Scientist: The target is a flavodoxin-like domain-containing protein from an unclassified Candidatus Micrarchaeota.
Target sequence: MLTFFNPPLLFYCVKEPARTLIVYSSKRGHAEKLARAVFEGVRRTPSRATLAEASPEAGADAFSMVFIGFEESAPQPIREFVESNDWTGKKVAFFGADAGFDALSKKLGEAGAEVLGSLNAHVTGFFSFLGFGDVSEQDLIRARGFGERTTNTAFYFRVGGNKEKHRIKGYLKD
Starting binder: MRIGLHPGSTIKEKLYVLLFFLKENPGVLLRLGAKSYREIAEYFELVRDPDMSEEESRRLMERLKRKYPRIRFVDDGVVID

This is the structural model for those sequences.
Amino acid sequence: MLTFFNPPLLFYCVKEPARTLIVYSSKRGHAEKLARAVFEGVRRTPSRATLAEASPEAGADAFSMVFIGFEESAPQPIREFVESNDWTGKKVAFFGADAGFDALSKKLGEAGAEVLGSLNAHVTGFFSFLGFGDVSEQDLIRARGFGERTTNTAFYFRVGGNKEKHRIKGYLKD
Amino acid sequence: MRIGLHPGSTIKEKLYVLLFFLKENPGVLLRLGAKSYREIAEYFELVRDPDMSEEESRRLMERLKRKYPRIRFVDDGVVID
Repeated sequence: MLTFFNPPLLFYCVKEPARTLIVYSSKRGHAEKLARAVFEGVRRTPSRATLAEASPEAGADAFSMVFIGFEESAPQPIREFVESNDWTGKKVAFFGADAGFDALSKKLGEAGAEVLGSLNAHVTGFFSFLGFGDVSEQDLIRARGFGERTTNTAFYFRVGGNKEKHRIKGYLKD
Repeated sequence: MRIGLHPGSTIKEKLYVLLFFLKENPGVLLRLGAKSYREIAEYFELVRDPDMSEEESRRLMERLKRKYPRIRFVDDGVVID
């Protein structure tokens, strides 16, 4: 009814300034390179970006959006980071090099987080068995875009879009 | 139409969410009278610069208000009439 006589008023509310954490663990430097690219992408948004290596001092409490990055299987620093934080109501995303995200994605979803997506770079190939494989410039471009796009989805989503509506604290009027 | 932010949001925040919204909603952009997406893409690139100053943000805001009079910047967001 109201949409016929008044244009729809699209509302969403970011209750506080957006804060985004990019946390990574990197053994070969690949996840670190990707993390820095994700960080540069997040910095193109108004979100306050913090880049940190996974450690006992790294905490998620002050952040509404957390990017979690690693190589291959989630290493102990990442698993400990996940176990030691409260994920209720947080938004998360994954990135990595030849990484397996499924177990952590399921765990975080069950813990009350909204998993927004993932980016996986593939550094295995002819030179990787010799220790020369590396993330490509295209991977870094994609990581930068992933950082910006995912942060926009987390905080500055398009109102009236398809599935993006459900990420606003249970608000779905349609 | 309203794009909501926290109270006291910065000009740069308002510009960013507005321009991102217009990029994602071309029907609204056309309703405002824009002639092409490239015009908005140029402005969006300015606000994507992490080093854009407060003064540059204010100048862009004033330019957008003149160009698209249906846009209003309010304390907690942006309104498009």
Every structure and every verdict on binding here is computed, and none has been measured.

Scientist: The first mutant changes helix 1 of the binder twice: Y to D at position 16 and F to W at position 20. How does it fare?

Colleague: Predicted affinity decreases sharply, so the starting design remains the incumbent. There, the binder's Y16 lies against T45, P46 and N152 of the target and hydrogen-bonds to E148 and N152, while F20 rests on N152. The mutant gets no reliable placement, so its new contacts can't be read. A likely reason is charge: D16 is negative, would sit near the target's negative E148, and has no aromatic ring to cover P46. W20 came along too, so the blame can't be divided.

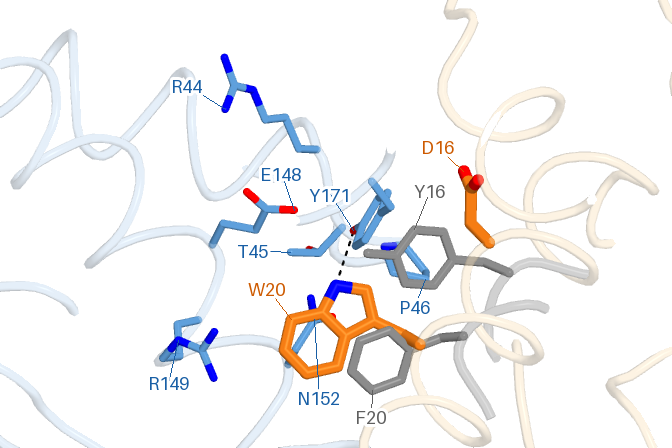
Close-up of Y to D at position 16 and F to W at position 20, with the old side chains gray, the new ones orange, and target residues R44, T45, P46, E148, R149, N152 and Y171 blue. Throughout, dashed lines are the polar contacts of just the one model drawn; some don't hold up in repeat predictions, and the text doesn't count them.

Scientist: Staying on helix 1, what about V to I at position 17 together with F to W at position 21?

Colleague: This mutant is superior by the score and becomes the incumbent. V17 touches the target's Y156; I17 touches both Y156 and F157. F21 has no lasting contact with the target, whereas W21 reaches L10. The binder also shifts a little. Both new side chains are larger and nonpolar, which probably suits this greasy, aromatic part of the target, but the two replacements share the credit.

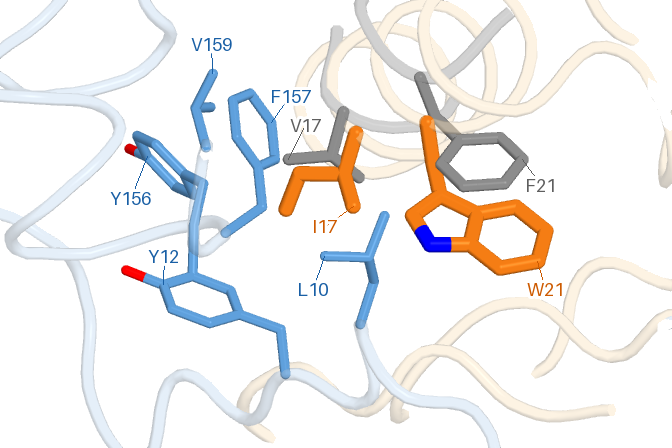
Close-up of V to I at position 17 and F to W at position 21, with target residues L10, Y12, Y156, F157 and V159.

Scientist: Now Y to L at position 16, plus D to Y at position 51, which is in a loop. Does a nonpolar side chain serve at 16?

Colleague: Not by this prediction: the mutant is far inferior by the score, and the incumbent stays. Y16 now covers T45, P46, N152 and F157 and hydrogen-bonds to N152, while D51 forms a salt bridge with the target's R43. No trustworthy pose emerges for the mutant. Leucine can still offer a greasy surface, but it can't hydrogen-bond to N152, and tyrosine at 51 carries no charge to pair with R43. Either loss could matter, and nothing here separates them.

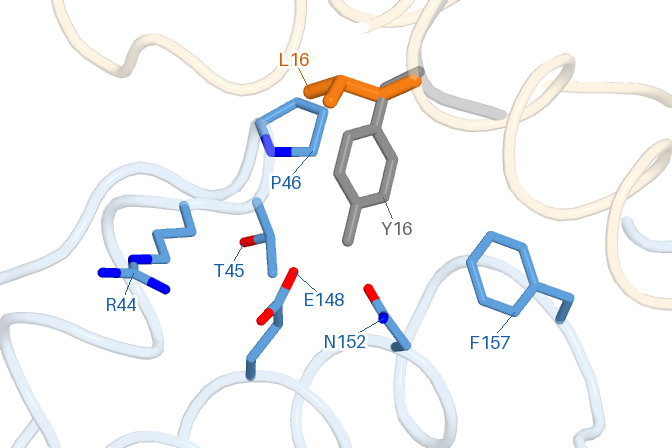
Close-up of Y to L at position 16, laid onto the earlier design's pose, with target residues R44, T45, P46, E148, N152 and F157.

Scientist: Next is a single replacement in the loop before helix 1: H to R at position 6.

Colleague: Predicted affinity increases, and this mutant is the new incumbent. H6 pairs backbone to backbone with the target's V14 and touches K15, E16 and P17. R6 gives that up. Its side chain hydrogen-bonds to the backbone of E16 and lies against P17 and A18. Arginine is longer and rich in hydrogen-bonding groups, which may be why it suits this exposed loop. The binder also settles into a different pose, so the gain may not come from position 6 contacts alone.

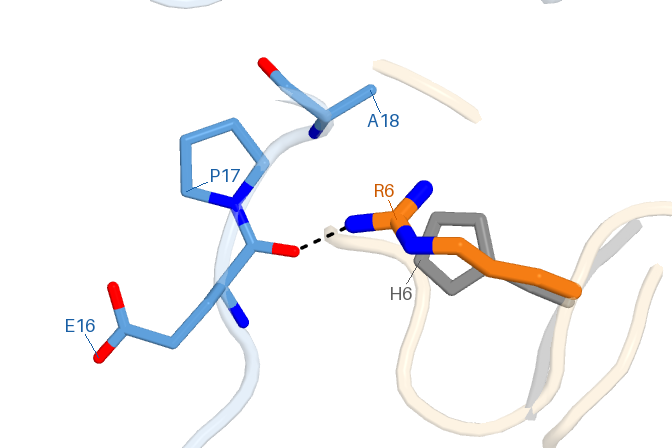
Close-up of H to R at position 6, with the old binder laid onto the new pose and target residues E16, P17 and A18.

Scientist: What happens with R to S at position 48, on helix 3?

Colleague: Predicted affinity drops by a wide margin, and the incumbent is unchanged. R48 makes a salt bridge with the target's E148. It also rests on R44, despite the like charge, and its backbone hydrogen-bonds to that residue. With serine, the model finds no dependable pose. Serine is short and uncharged, so it can't replace the salt bridge, and that is the simplest explanation.

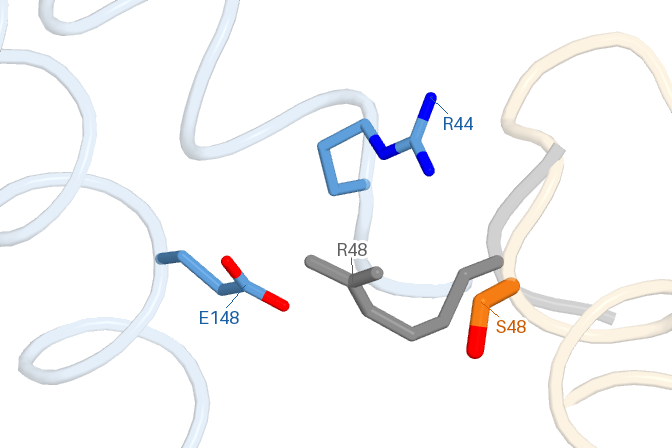
Close-up of R to S at position 48, laid onto the earlier design's pose, with target residues R44 and E148.

Scientist: Then two small changes: G to A at position 4, in strand 1, and F to Y at position 44, on helix 3.

Colleague: The pair is far inferior by the score, so the incumbent holds. Neither G4 nor F44 has a lasting contact with the target. In the mutant, A4 only grazes L10, F11 and Y12, Y44 still touches nothing, and the binder takes up a different pose. Those contacts don't explain so large a fall, and the two replacements can't be told apart here.

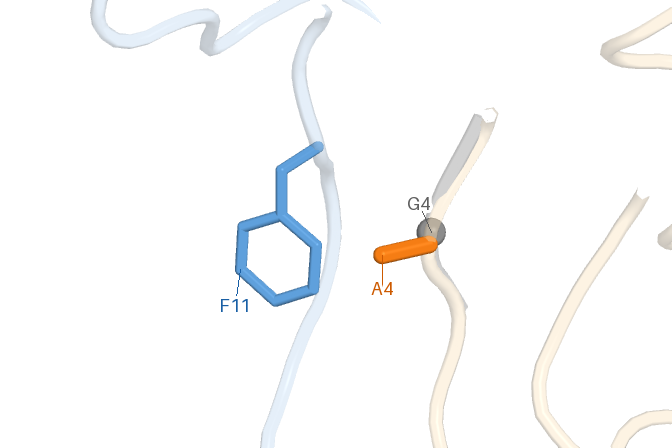
Close-up of G to A at position 4, with the old binder laid onto the new pose and target residue F11.

Scientist: How about M to A at position 1, at the start of strand 1?

Colleague: A large decrease in predicted affinity, with the incumbent kept. Position 1 has no steady contact with the target before or after. Yet the binder shifts: L5 comes away from Y156, T10 from E16 and K12 from P46, while Y16 gains a hydrogen bond to E148. Alanine is much smaller than methionine, so some support within the binder may be lost, though the contacts can't show that.

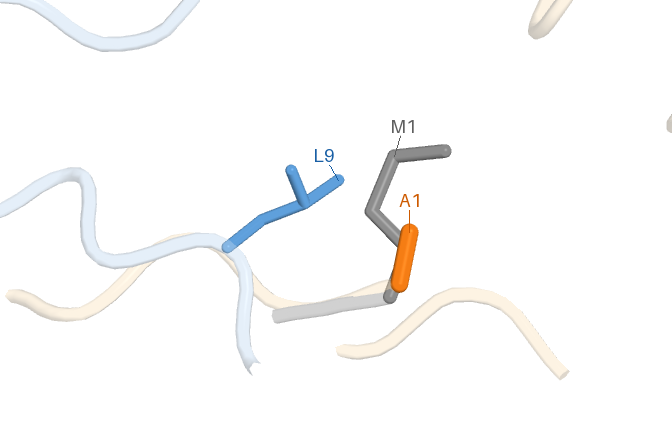
Close-up of M to A at position 1, with the old binder laid onto the new pose and target residue L9.

Scientist: And N to D at position 25, in the loop after helix 1?

Colleague: By the score it is much inferior, and the incumbent remains. Neither N25 nor D25 holds a contact with the target. The changes are elsewhere: as the pose shifts, R6 loses A18, K12 loses P46 and E13 loses P17. The replacement adds a negative charge, but nothing in the contacts says why that should matter so much.

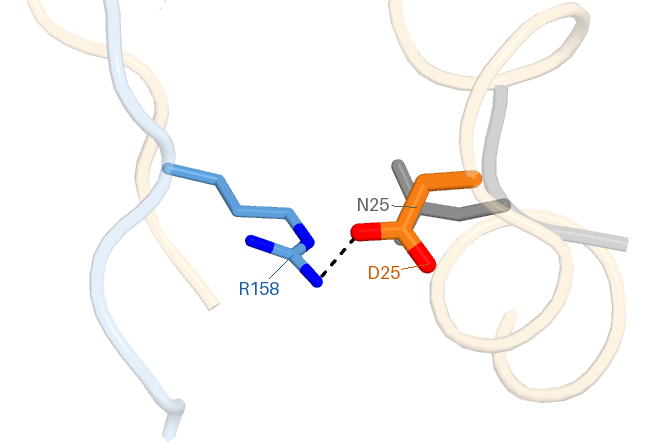
Close-up of N to D at position 25, with the old binder laid onto the new pose and target residue R158.

Scientist: Position 8 is a glycine in the loop near the target. What does G to F do there?

Colleague: It costs a great deal of predicted affinity, and the incumbent stays put. G8 just brushes the target's K15 and E16. For F8 there is no pose worth trusting. Size is the likely problem: where a glycine already sits this close, a bulky aromatic ring may have no room.

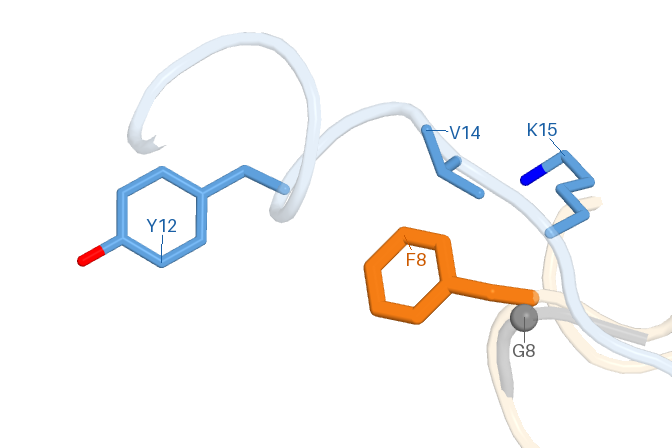
Close-up of G to F at position 8, laid onto the earlier design's pose, with target residues Y12, V14 and K15.

Scientist: K14, on helix 1, is near the target's K15. Does K to Q at position 14, which removes one of those like charges, change the prediction?

Colleague: Yes, for the worse and by a lot, so the incumbent is kept. Q14 makes no steady contact, and the like-charge approach to K15 is gone. On charge alone, that should help. Instead the pose shifts, L5 loses Y156, and R6 loses both A18 and its hydrogen bond to the backbone of E16. Those losses fit the lower prediction, but why this replacement causes them is unclear.

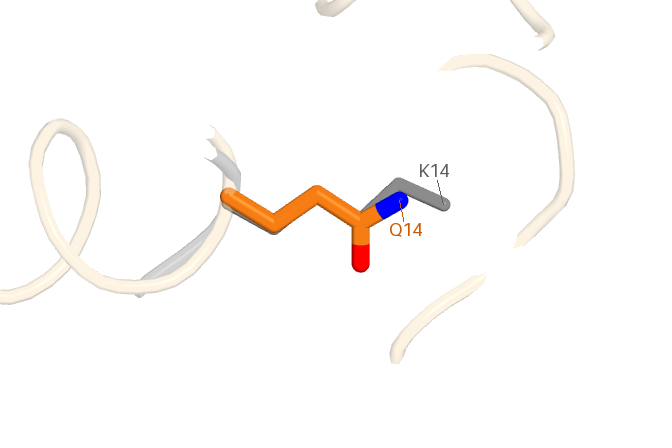
Close-up of K to Q at position 14, with no target residue close enough to be drawn.

Scientist: The next mutant combines W to V at position 21 with E to D at position 45, on helix 3.

Colleague: Predicted affinity decreases, though less drastically than in many of the others, and the incumbent stands. In the incumbent's present pose, W21 lies against the target's L172, and E45 forms a salt bridge with R44. V21 turns to F157 and Y171, while D45, with a shorter side chain, makes no steady contact. G4 gains a backbone pairing with R158, and the R6 side chain now hydrogen-bonds to the backbones of T153 and A154. In exchange, R6 gives up E16 and A18, and L5 gives up Y156. The lost salt bridge may contribute, but W21 changed as well.

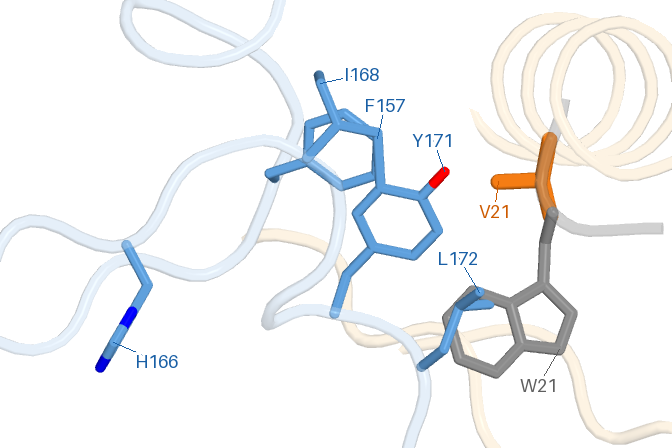
Close-up of W to V at position 21, with target residues F157, H166, I168, Y171 and L172.

Scientist: Two polar side chains become nonpolar next: T to I at position 10, in the loop, and E to L at position 13, on helix 1.

Colleague: This mutant is far inferior by the score, so nothing is carried forward. T10 rests on E16 and P17. E13 does more: it lies along P17, P46 and Y156, and its side chain hydrogen-bonds to the backbone of A18 and to Y156. The mutant has no reliable pose. Leucine can't make either hydrogen bond, which probably counts against it, though the change at position 10 may share the blame.

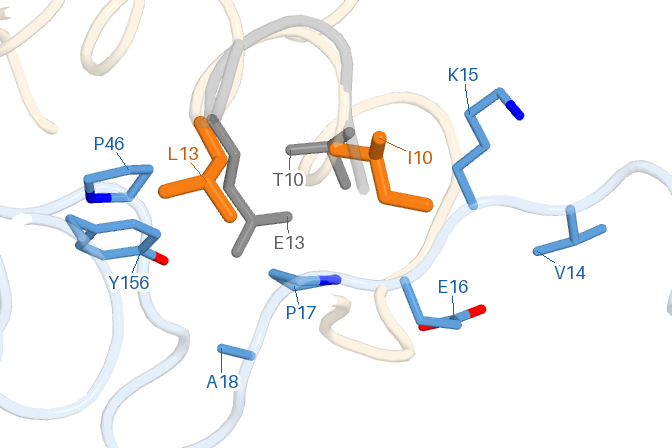
Close-up of T to I at position 10 and E to L at position 13, laid onto the earlier design's pose, with target residues V14, K15, E16, P17, A18, P46 and Y156.

Scientist: F to Y at position 44 returns, now paired with F to R at position 20. What is the verdict?

Colleague: Predicted affinity increases, and this mutant takes over as the incumbent. F20 touches only the target's F157, whereas R20 reaches both F157 and N152. Y44 just grazes E148. The pose shifts, and K14 no longer sits close to K15. Arginine's long, polar-tipped side chain plausibly suits a spot that has a polar residue beside an aromatic one. The credit is still shared with Y44, which is at least tolerated in this pairing.

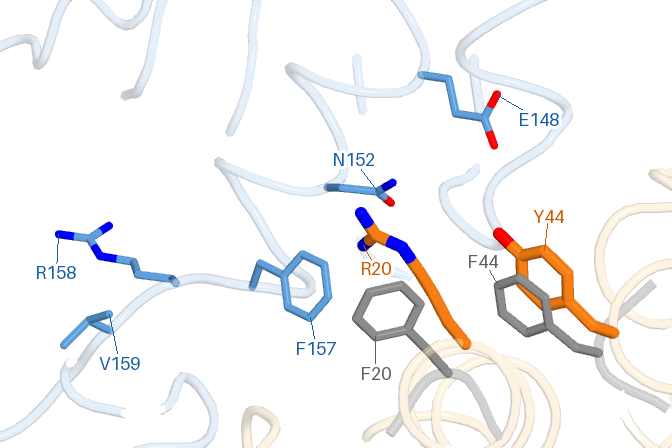
Close-up of F to R at position 20 and F to Y at position 44, with target residues E148, N152, F157, R158 and V159.

Scientist: On that new background, what do M to A at position 1 and G to A at position 4 do together?

Colleague: They lower predicted affinity severely, and the incumbent is retained. A1 touches nothing on the target, and A4 only skims F11, Y12 and C13. With the shift in pose, R6 loses A18 and K12 loses P46. The alanine at position 1 was also unfavorable alone, on an earlier incumbent, so position 4 need not be the cause.

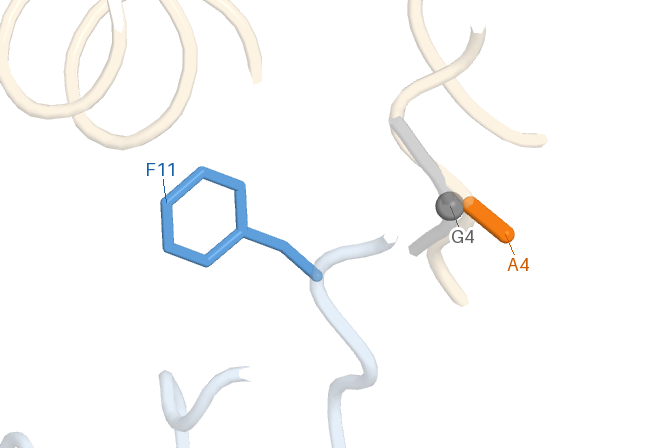
Close-up of G to A at position 4, with the old binder laid onto the new pose and target residue F11.

Scientist: Then G to A at position 4 again, this time with L to K at position 30, on helix 2.

Colleague: Again far inferior by the score, and again the incumbent stays. Neither G4 nor L30 has a steady contact with the target, and the mutant yields no credible pose. The interface therefore offers no explanation. Position 4 has had a different partner each time, so the evidence against alanine there is repeated but never isolated.

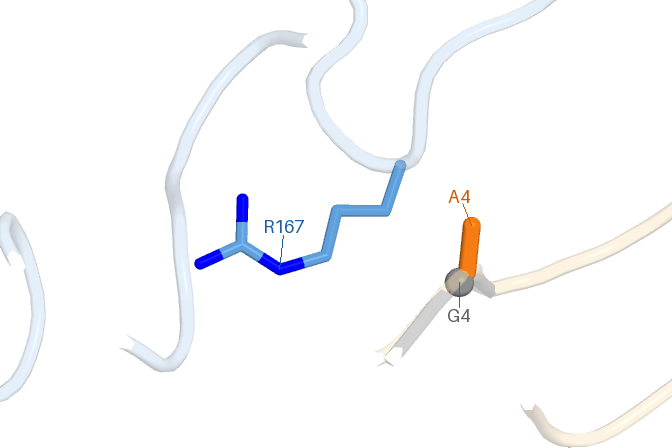
Close-up of G to A at position 4, laid onto the earlier design's pose, with target residue R167.

Scientist: What if both Y16 and R48 become lysine: Y to K at position 16 and R to K at position 48?

Colleague: The prediction collapses, and the incumbent is untouched. Y16 covers T45, P46, N152 and Y156 and hydrogen-bonds to N152. R48 has its salt bridge with E148 and lies against R44. The double mutant has no dependable pose. K48 keeps the positive charge, so lost charge can't be the reason there. K16 lacks the aromatic ring, as D16 and L16 did, and that is one explanation that fits all three.

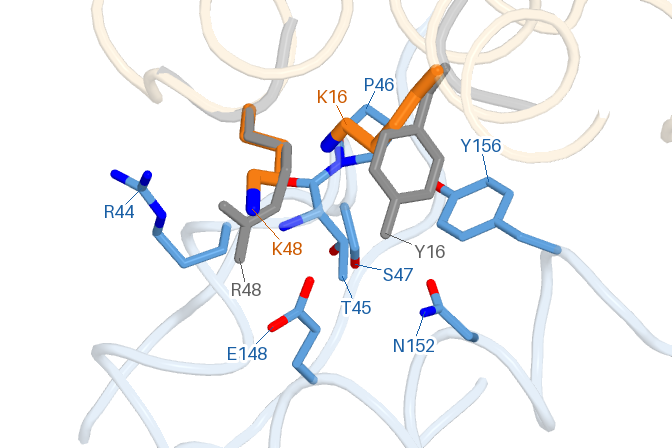
Close-up of Y to K at position 16 and R to K at position 48, laid onto the earlier design's pose, with target residues R44, T45, P46, S47, E148, N152 and Y156.

Scientist: And I to T at position 11, on helix 1, with Y to L at position 43, on helix 3?

Colleague: Predicted affinity is essentially level, so the incumbent keeps its place. None of these side chains, old or new, has a steady contact with the target. The pose shifts slightly and K14 comes back near K15, apparently at little cost. With the main contacts kept, a flat result makes sense.

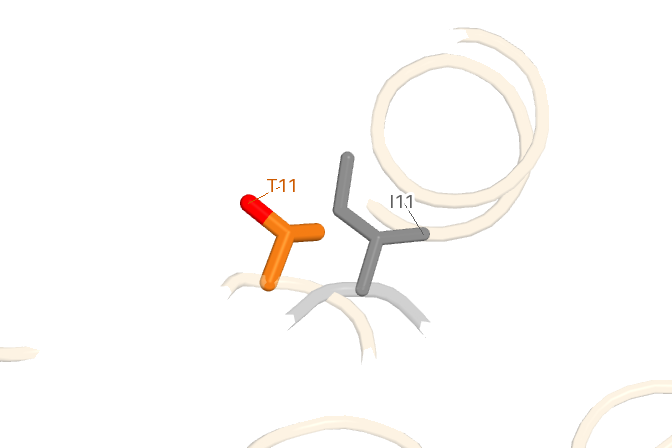
Close-up of I to T at position 11, with no target residue close enough to be drawn.

Scientist: What about E to L at position 24, near the end of helix 1?

Colleague: Predicted affinity falls heavily, and the incumbent remains. E24 only skims the target's F157, and L24 has no trustworthy pose. A nonpolar side chain near an aromatic one might look promising, so the contacts don't account for this result.

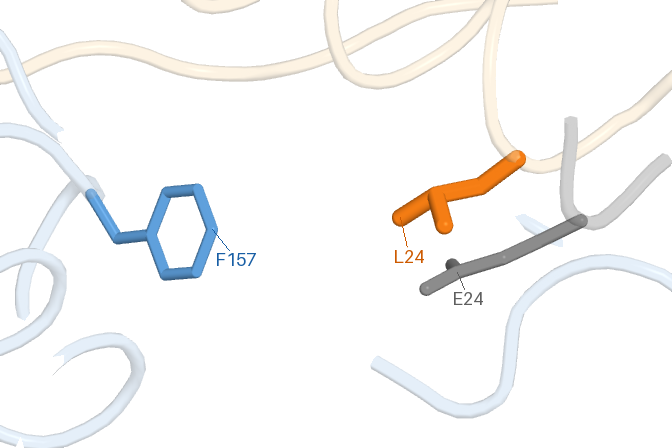
Close-up of E to L at position 24, with target residue F157.

Scientist: Which design comes out on top overall?

Colleague: The mutant with R20 and Y44, which also carries R6, I17 and W21 from earlier rounds. By the score it is far superior to the starting design.
Final binder: MRIGLRPGSTIKEKLYILLRWLKENPGVLLRLGAKSYREIAEYYELVRDPDMSEEESRRLMERLKRKYPRIRFVDDGVVID

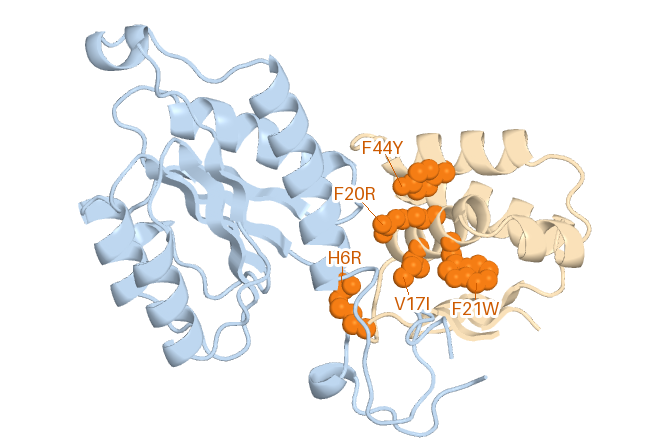
The whole final complex, with the target pale blue, the binder pale orange, and the side chains that differ from the start shown as orange spheres.

Scientist: So what does this target want from a binder?

Colleague: The predictions favor a helix 1 that presents a mixed face. Position 16 appears to need an aromatic side chain that can also hydrogen-bond, set against T45, P46, N152 and Y156. D, L and K all fare badly there, though always with a partner. Position 13 seems to want glutamate, for A18 and Y156. Position 17 suits a nonpolar side chain against Y156, and position 20 a long one such as arginine, reaching N152 and F157. The evidence for both comes from paired changes.

Scientist: And beyond that helix?

Colleague: In the loop before it, arginine at position 6 is favored over histidine, and that comparison is clean. Charge matters around the target's R43, R44 and E148. R48 pairs with E148, and serine there is strongly disfavored. E45 pairs with R44 and D51 can pair with R43, but those two were only tested in combinations.

Scientist: What should a designer avoid?

Colleague: Bulk at position 8, to begin with. Changes away from the contacts also need care: M1, K14 and N25 scarcely touch the target, yet replacing any one of them lowers the prediction greatly. Several unfavorable mutants also lose L5 from Y156, K12 from P46 or R6 from A18, so those contacts look worth protecting, even though L5 and K12 were never changed themselves.